# Editing a minibinder against an SsgA family regulator

The target is an SsgA family sporulation/cell division regulator from Streptomyces.

Target sequence: MHGENPIRTTFVFHPPVDNALAWDLSLDRLERSIEQSFPDSSAKSEGDLGPRPAATLSFEIQIAEGVWIEGLATMPFEGMGSVMITGASAVEAAVFAAWLRDSFVPSPELVEFSSELAMNGGDESVWHLPESGSVTDIAEALQRHLEVADHL

Starting binder: MSAEEYRAKLAAIIAFAAAVQRVEKAIKNGDPEEAEEYFRALEELYEKSELPFYSLFKRVERRYRRRRR

In silico complex, binder last:
């Protein structure tokens, strides 16, 4: 049974921990790929200048008419490149995750994920995005993650 | 880097991104008490975590201060 108010959290998508450089992540390439796939998107890069330098890419994409999600991508430390979707439901994040799996990363088995909800609950589990299947299959996996995390 | 260190850094990165979104949403909603609460939380995360997000933090700080006027 699903409530009418879905849980919203920040989801993070990243390479496998034991293969952390597998995406060969470039924020410039990510920005271009988003622009190609989501023509109404907007993105802002922040440089790595200043006292705490790290590059970030903030972006907004329209995943359906009138439905927008916001994201942040960064590589603040070696082996810690990641792409986050902030304040999203599992269904909303799944649209992005499907694109990430199928269109951006080098191979579909290379996506692990977690969430703010899980991290706040002390979850130490490794979560793998489905390597195949529809957006609906991904949404179900993300929703199961949230249901587990909510009971931590 | 150890698995423990990796996870702690990842958690901090996620927490920062989520905090940014909360500040920006509170500003859009026109809720000054909520925006202040969330901005103070973001500021604390930024200072304590030693995360390398200076430019992003400053962008959010400028938006927060402009909306408060």
């Amino acid at each position: 049974m699903h409530g009418e108010n879905p849980i919203r959290t920040t989801f993070v998508f990243h390479p496998p921990v034991d293969n952390a450089l597998a995406w060969d992540l470039s924020l410039d390439r990510l920005e271009r790929s988003i622009e190609q796939s989501f023509p109404d998107s907007s993105a802002k890069s922040e440089g790595d200048l200043g006292p705490r330098p790290a590059a970030t890419l903030s972006f907004e994409i329209q995943i359906a008419e009138g439905v927008w999600i916001e994201g942040l991508a960064t590589m603040p430390f070696e082996g810690m490149g990641s792409v986050m979707i902030t304040g999203a439901s599992a269904v909303e994040a799944a649209v992005f995750a499907a694109w990430l799996r199928d269109s951006f990363v080098p191979s579909p088995e290379l996506v692990e994920f977690s969430s703010e909800l899980a991290m706040n609950g002390g979850d130490e589990s490794v979560w793998h995005l489905p390597e195949s299947g529809s957006v609906t299959d991904i949404a179900e996996a993300l929703q199961r993650h949230l249901e587990v995390a909510d009971h931590l | 880097m150890s698995a423990e260190e990796y996870r702690a850094k990842l958690a901090a990165i996620i927490a920062f991104a989520a905090a940014v979104q909360r500040v920006e949403k509170a500003i859009k909603n026109g809720d000054p008490e909520e925006a202040e609460e969330y901005f103070r939380a973001l500021e604390e995360l930024y200072e304590k975590s030693e995360l390398p997000f200076y430019s992003l933090f400053k962008r959010v700080e400028r938006r927060y201060r402009r909306r408060r006027r």

All structures and changes in binding here are computed predictions, not measurements.

## Trial 1

The starting binder, the first parent, receives I to A at position 13, A to V at 17, E to I at 24 and L to Q at 51. On the target, binder I13 touches P76 and M84, A17 touches M84, E24 lies near E70, and L51 meets F77. Predicted binding is much weaker. V17 keeps its contact, but A13 only grazes M84 and Q51 leaves F77. Lost hydrophobic packing probably outweighs any relief of charge repulsion.

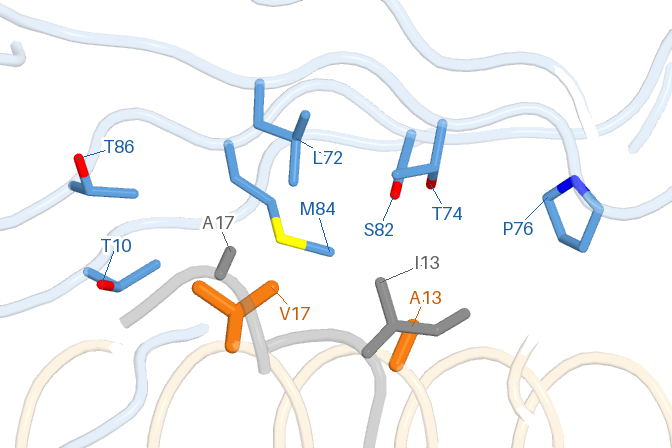
A to V at 17 and I to A at 13 (old side chains gray, new orange), with target residues including P76 and M84 in blue. Throughout, dashed lines are the polar contacts of just the one model drawn; only those that persist from model to model count as bonds in the text.

## Trial 2

Helix 1 takes R to I at position 7, K to R at 9, A to V at 11 and K to E at 28. The old residues touch target M119, E124, F77, M80 and, faintly, E70. The variant is predicted to bind far more weakly. Binder I7 makes only glancing contacts and E28 sits near target E70, suggesting a poorer match to the acidic surface.

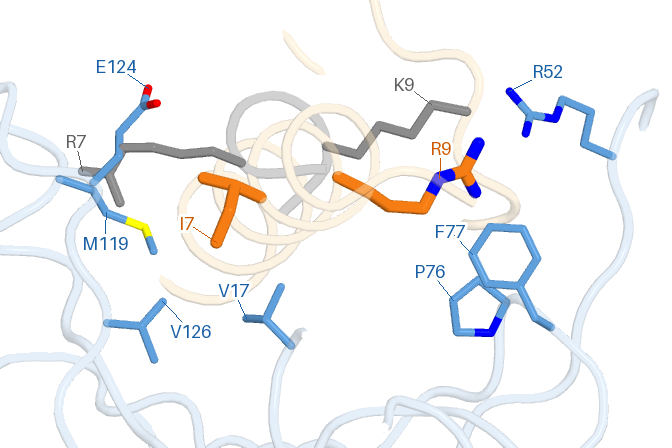
R to I at 7 and K to R at 9, with target F77, M119 and E124.

## Trial 3

The edits are A to N at position 18, which rests on target E116, and L to Q at 51, on target F77. Predicted binding drops sharply. The complex cannot be modelled reliably, so contacts offer no explanation.

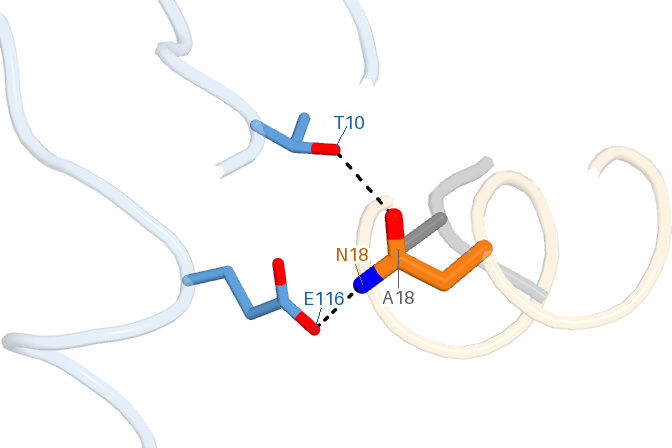
A to N at 18, with target T10 and E116.

## Trial 4

This trial combines I to M at position 14, L to A at 51, L to P at 56 and R to K at 59. Binder I14 nestles among target T10, V12, E116 and M119; the others contact target F77, L72, E46 and S58. The design is predicted to bind much more weakly, and its placement is uncertain. Proline may disrupt helix 3, though its effect is not isolated.

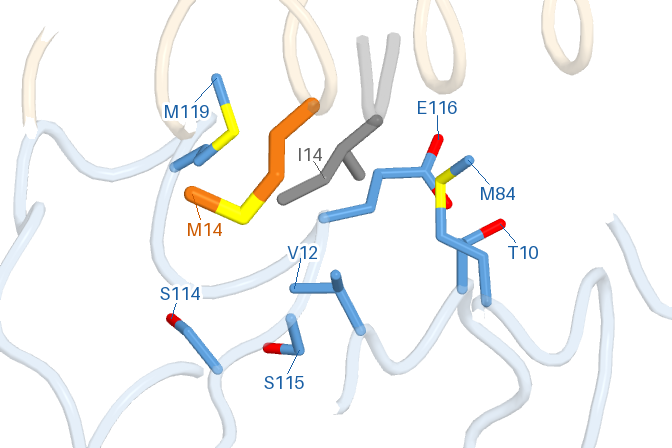
I to M at 14, with target T10, V12, E116 and M119.

## Trial 5

Q to Y at position 21 replaces a helix 1 residue touching target T86, and S to G at 55 a helix 3 residue touching target E46. This design is predicted to bind more tightly and becomes the parent. Y21 spans target E70, T86 and G87, while G55 hardly reaches E46. The ring's broader packing is the likely gain, although the edits are not tested separately.

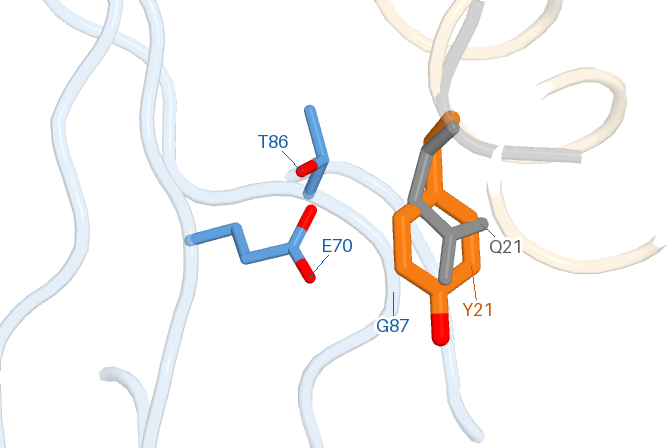
Q to Y at 21, with target E70, T86 and G87.

## Trial 6

The edits are R to I at position 7, K to S at 9, A to S at 17 and R to Q at 62. Binder R7 contacts target M119, D123 and E124, K9 lies on target F77 and M80, and A17 on M84; R62 has no lasting partner. Binding is predicted to be far weaker. I7 shifts to target V17, S9 loses contact, and S17 stays on M84. The shorter side chains at 7 and 9 probably lack the reach.

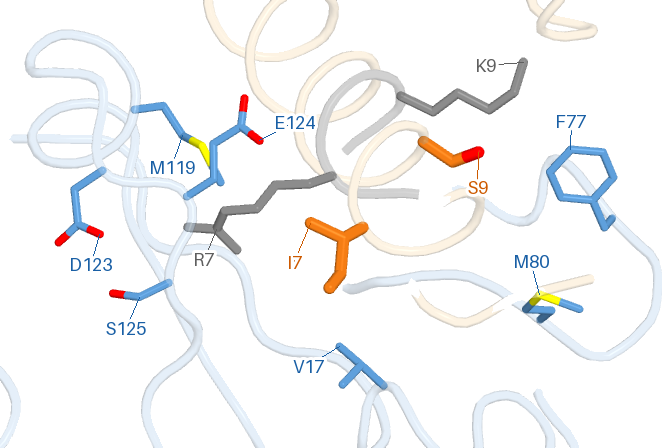
R to I at 7 and K to S at 9, with target V17, F77, M80 and E124.

## Trial 7

R to F at position 7 accompanies I to A at 14. Both old residues touch target M119, and I14 also meets target T10, V12 and E116. The pair is predicted to bind much more weakly. F7 moves to target H14, V17 and A20, while A14 merely brushes its neighbors, probably leaving that site underfilled.

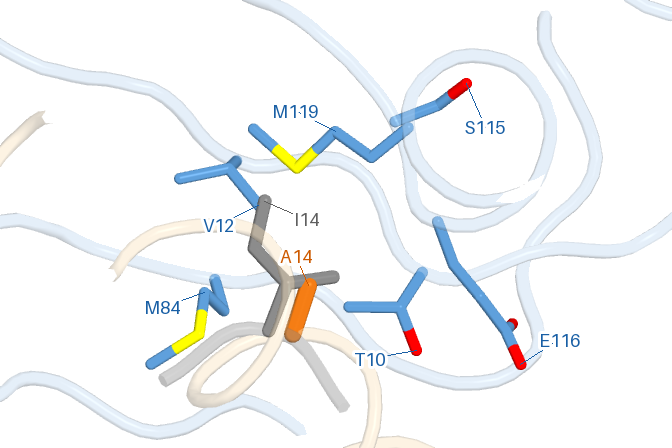
I to A at 14, with target T10, V12, M84 and M119.

## Trial 8

Here the binder takes K to I at position 9, A to K at 11, Y to H at 21 and Y to F at 46. Their target partners include M80, M119, E70 and R52, respectively. A large loss in binding is predicted. K11 still touches M119, but I9 loses M80, H21 loses E70, and F46 loses a hydrogen bond to R52. These losses may add up.

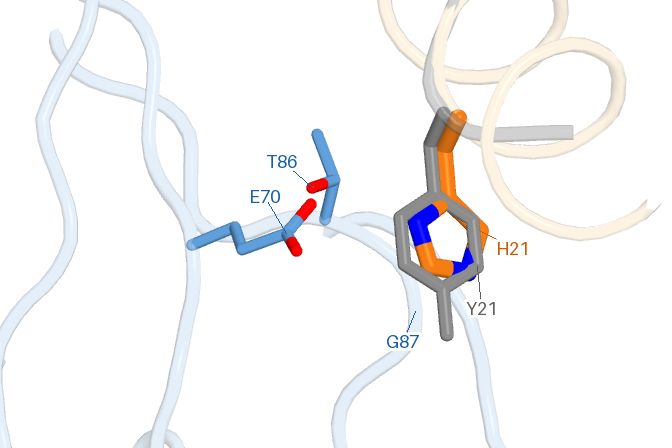
Y to H at 21, with target E70, T86 and G87.

## Trial 9

The edits are L to I at position 10, A to D at 17, K to D at 28 and Y to L at 46, which contact target M119, M84, E70 and R52, respectively. The result is predicted to bind far more weakly, with no dependable bound structure. Aspartate plausibly suits neither the nonpolar M84 nor the acidic E70, which forms a salt bridge with the parent's K28.

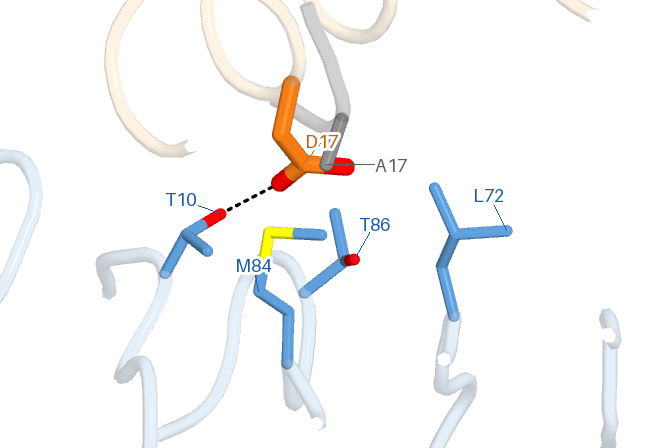
A to D at 17, with target L72, M84 and T86.

## Trial 10

This trial makes Y to F at position 6, E to I at 24, E to Q at 47 and P to Q at 52. Binder Y6 hydrogen-bonds to target H14, the glutamates lie near target E70 and R52, and P52 rests against target R52, A54, P76 and F77. Predicted binding weakens greatly. F6 touches H14 without the hydrogen bond, and Q52 retains only A54. Both losses may matter.

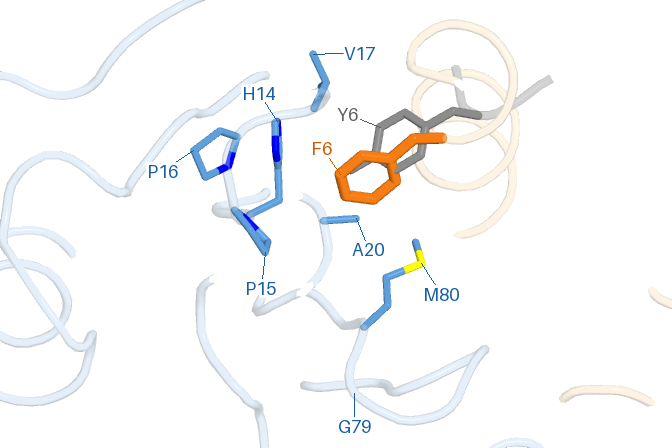
Y to F at 6, with target H14, V17 and M80.

## Trial 11

Y to L at position 6 and K to R at 9 replace the binder's partners for target H14 and F77, both also touching M80. The variant is predicted to bind much more weakly. L6 lies against target V17, F77 and M80, and R9 hydrogen-bonds to the backbone of target P76. That bond apparently cannot make up for the one lost to H14.

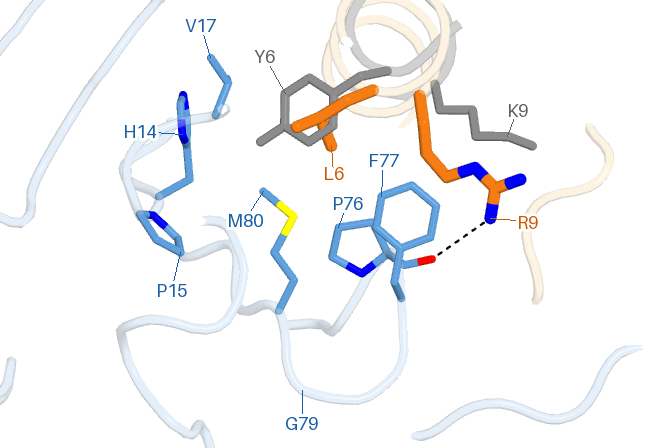
Y to L at 6 and K to R at 9, with target H14, P76, F77 and M80.

## Trial 12

The edits are K to A at position 9, I to W at 13, I to L at 14 and F to Y at 53. The old side chains cover a largely nonpolar target surface including V12, P76, F77 and M84. Far weaker binding is predicted. W13 reaches target L72 and T74 and L14 adds contacts, but A9 and Y53 largely disengage. The bulky tryptophan may shift how the binder sits.

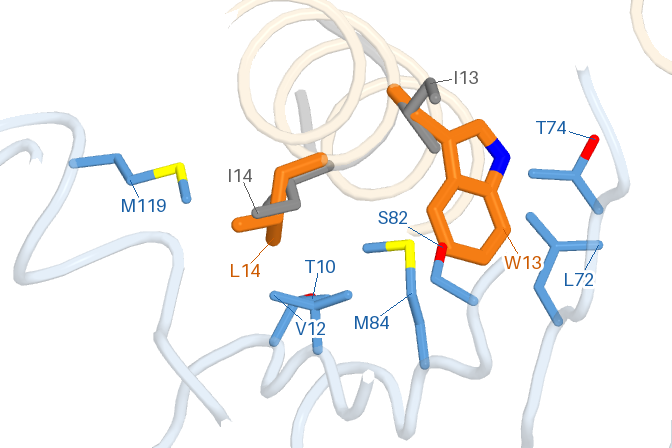
I to L at 14 and I to W at 13, with target V12, L72, T74 and M84.

## Trial 13

The binder receives A to F at position 11, I to L at 14, K to R at 28 and L to A at 51, whose target partners include M119, V12, E70 and F77, respectively. It is predicted to bind much more weakly. F11 and L14 touch more of the target, but R28 loses the salt bridge and A51 leaves F77. Binder Y6 also loses its hydrogen bond, suggesting that helix 1 is displaced.

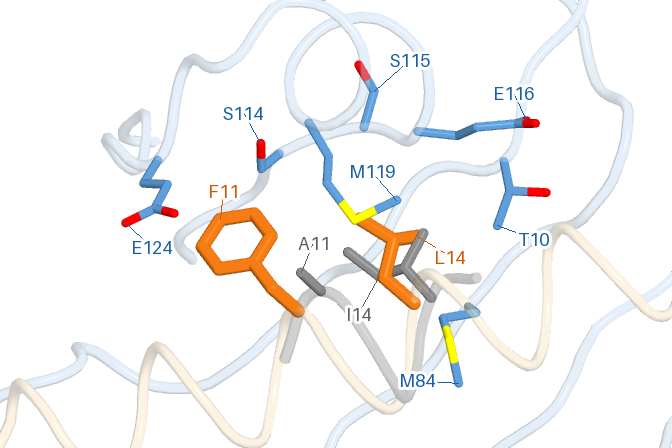
I to L at 14 and A to F at 11, with target S114, E116 and M119.

## Trial 14

K to I at position 9 joins Y to F at 54. Binder K9 touches target F77 and M80, and Y54 lies along target G50, P51 and R52. Predicted binding falls steeply. I9 keeps only F77, and F54 trades R52 for target L49. The hydrogen bond from binder Y6 disappears too, so the cost may be partly indirect.

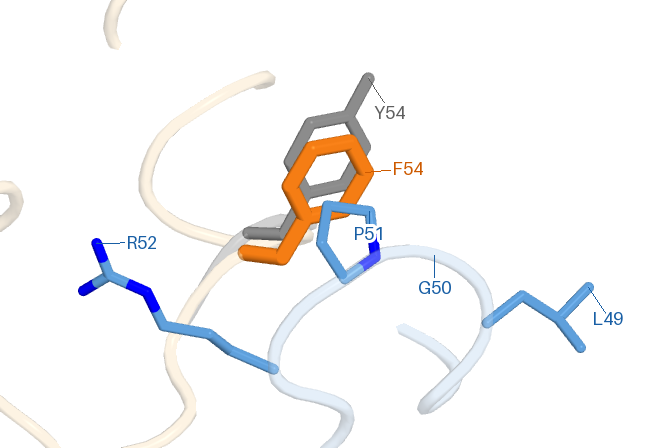
Y to F at 54, with target L49, G50, P51 and R52.

## Trial 15

The edits are R to N at position 7, Y to W at 46, S to W at 49 and R to Y at 59. Binder R7 touches target M119 and E124, Y46 and S49 adjoin target R52, and R59 bonds to target E46 and S58. The design is predicted to bind far more weakly. No trustworthy arrangement emerges, so blaming the removed salt bridge to E46 remains a guess.

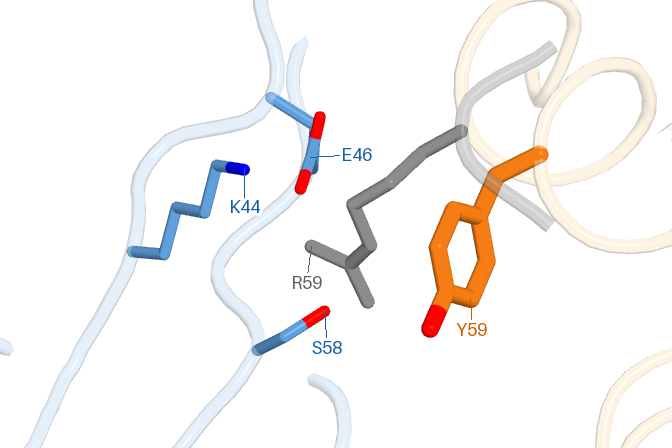
R to Y at 59, with target K44, E46 and S58.

## Trial 16

This trial brings Y to F at position 6, I to S at 13, Y to F at 38 and Y to H at 46. Binder Y6 bonds to target H14, I13 covers target P76 and M84, and Y46 meets target R52; Y38 has no stable contact. Much weaker binding is predicted. F6 leaves H14, S13 keeps only M84, and H46 disengages. A looser hold by helix 1 probably contributes.

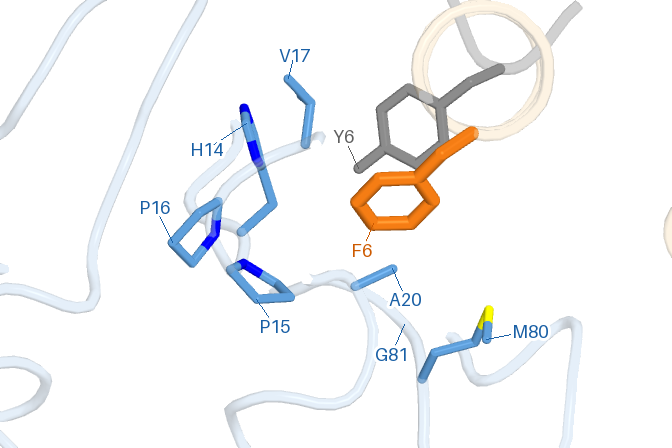
Y to F at 6, with target H14, P15, V17 and A20.

## Trial 17

The edits are A to K at position 3, I to V at 14, A to S at 18 and L to V at 45. Binder I14 touches target T10, V12, E116 and M119, and A18 touches E116; the others make no lasting contact. This variant is predicted to bind more tightly and becomes the parent. V14 keeps the same partners, S18 hydrogen-bonds to T10 and E116, K3 skims target V17, and V45 stays clear. The serine hydroxyl is a plausible source of the gain, as is new packing of binder L10 and I13 against target M80, but no edit is isolated.

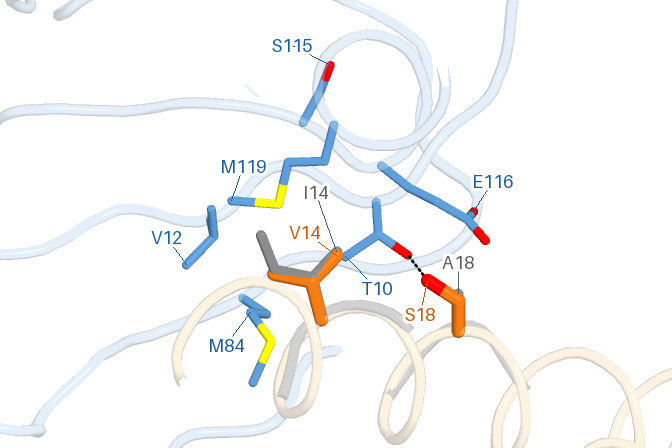
I to V at 14 and A to S at 18, with target T10, V12, E116 and M119.

## Trial 18

Y to F at position 6 alters the hydrogen-bond partner of target H14, and L to A at 56 a residue touching target E46, T56 and L72. The design is predicted to bind more weakly. F6 keeps its packing without the bond, while A56 loses L72 and scarcely meets the others. Either edit could be responsible.

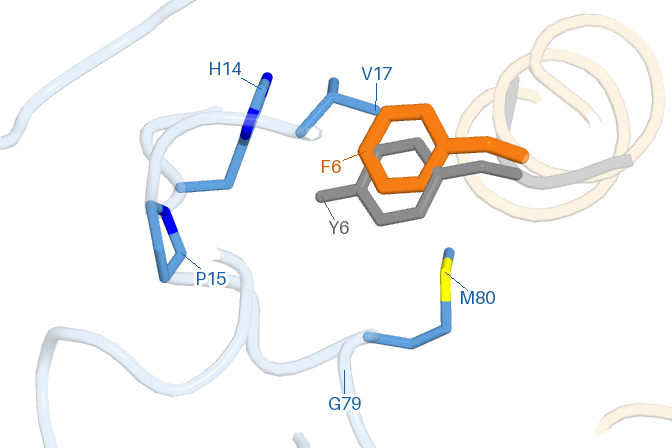
Y to F at 6, with target H14, V17 and M80.

## What the predictions favor

The best design comes from trial 17 and also carries the edits of trial 5: MSKEEYRAKLAAIVAFASAVYRVEKAIKNGDPEEAEEYFRALEEVYEKSELPFYGLFKRVERRYRRRRR

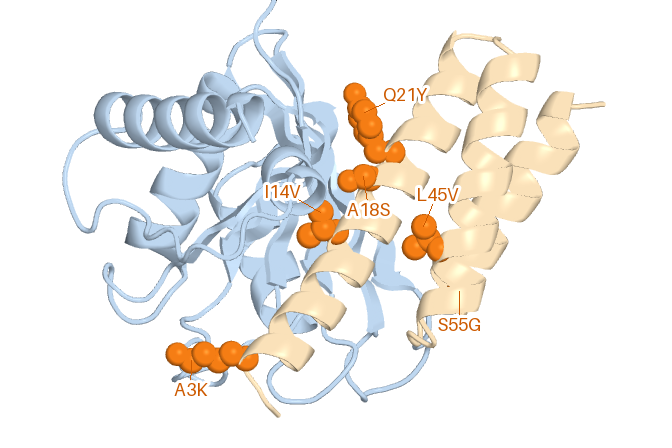
The final complex, with the target pale blue, the binder pale orange and side chains that differ from the start as orange spheres.

Because edits always come in groups, these preferences are inferences. Binder helix 1 carries most of the modelled interface. The predictions favor tyrosine at 6 for bonding to target H14, and aliphatic residues at 10, 13 and 14 over target V12, M80, M84 and M119. At 14, beta-branched valine or isoleucine fits. Further along, they favor a small alanine at 17, serine at 18 for target T10 and E116, and tyrosine at 21 across target T86 and G87.

Binder L51, P52, F53 and L56 add nonpolar packing around target P76, T74 and L72. Basic residues at 22, 28 and 59 pair with target E116, E70 and E46, while binder R7 reaches the backbone of target E124 and K9 rests on M80. Contacts with target R52 appear dispensable, since the best design lacks them.

The predictions disfavor designs that cut the nonpolar contacts down to alanine, remove the hydroxyl at 6, replace R7 or K9, or put an acid at 17 or 28. Large aromatics at 11 or 13 add contacts, yet appear only in designs predicted to bind much more weakly.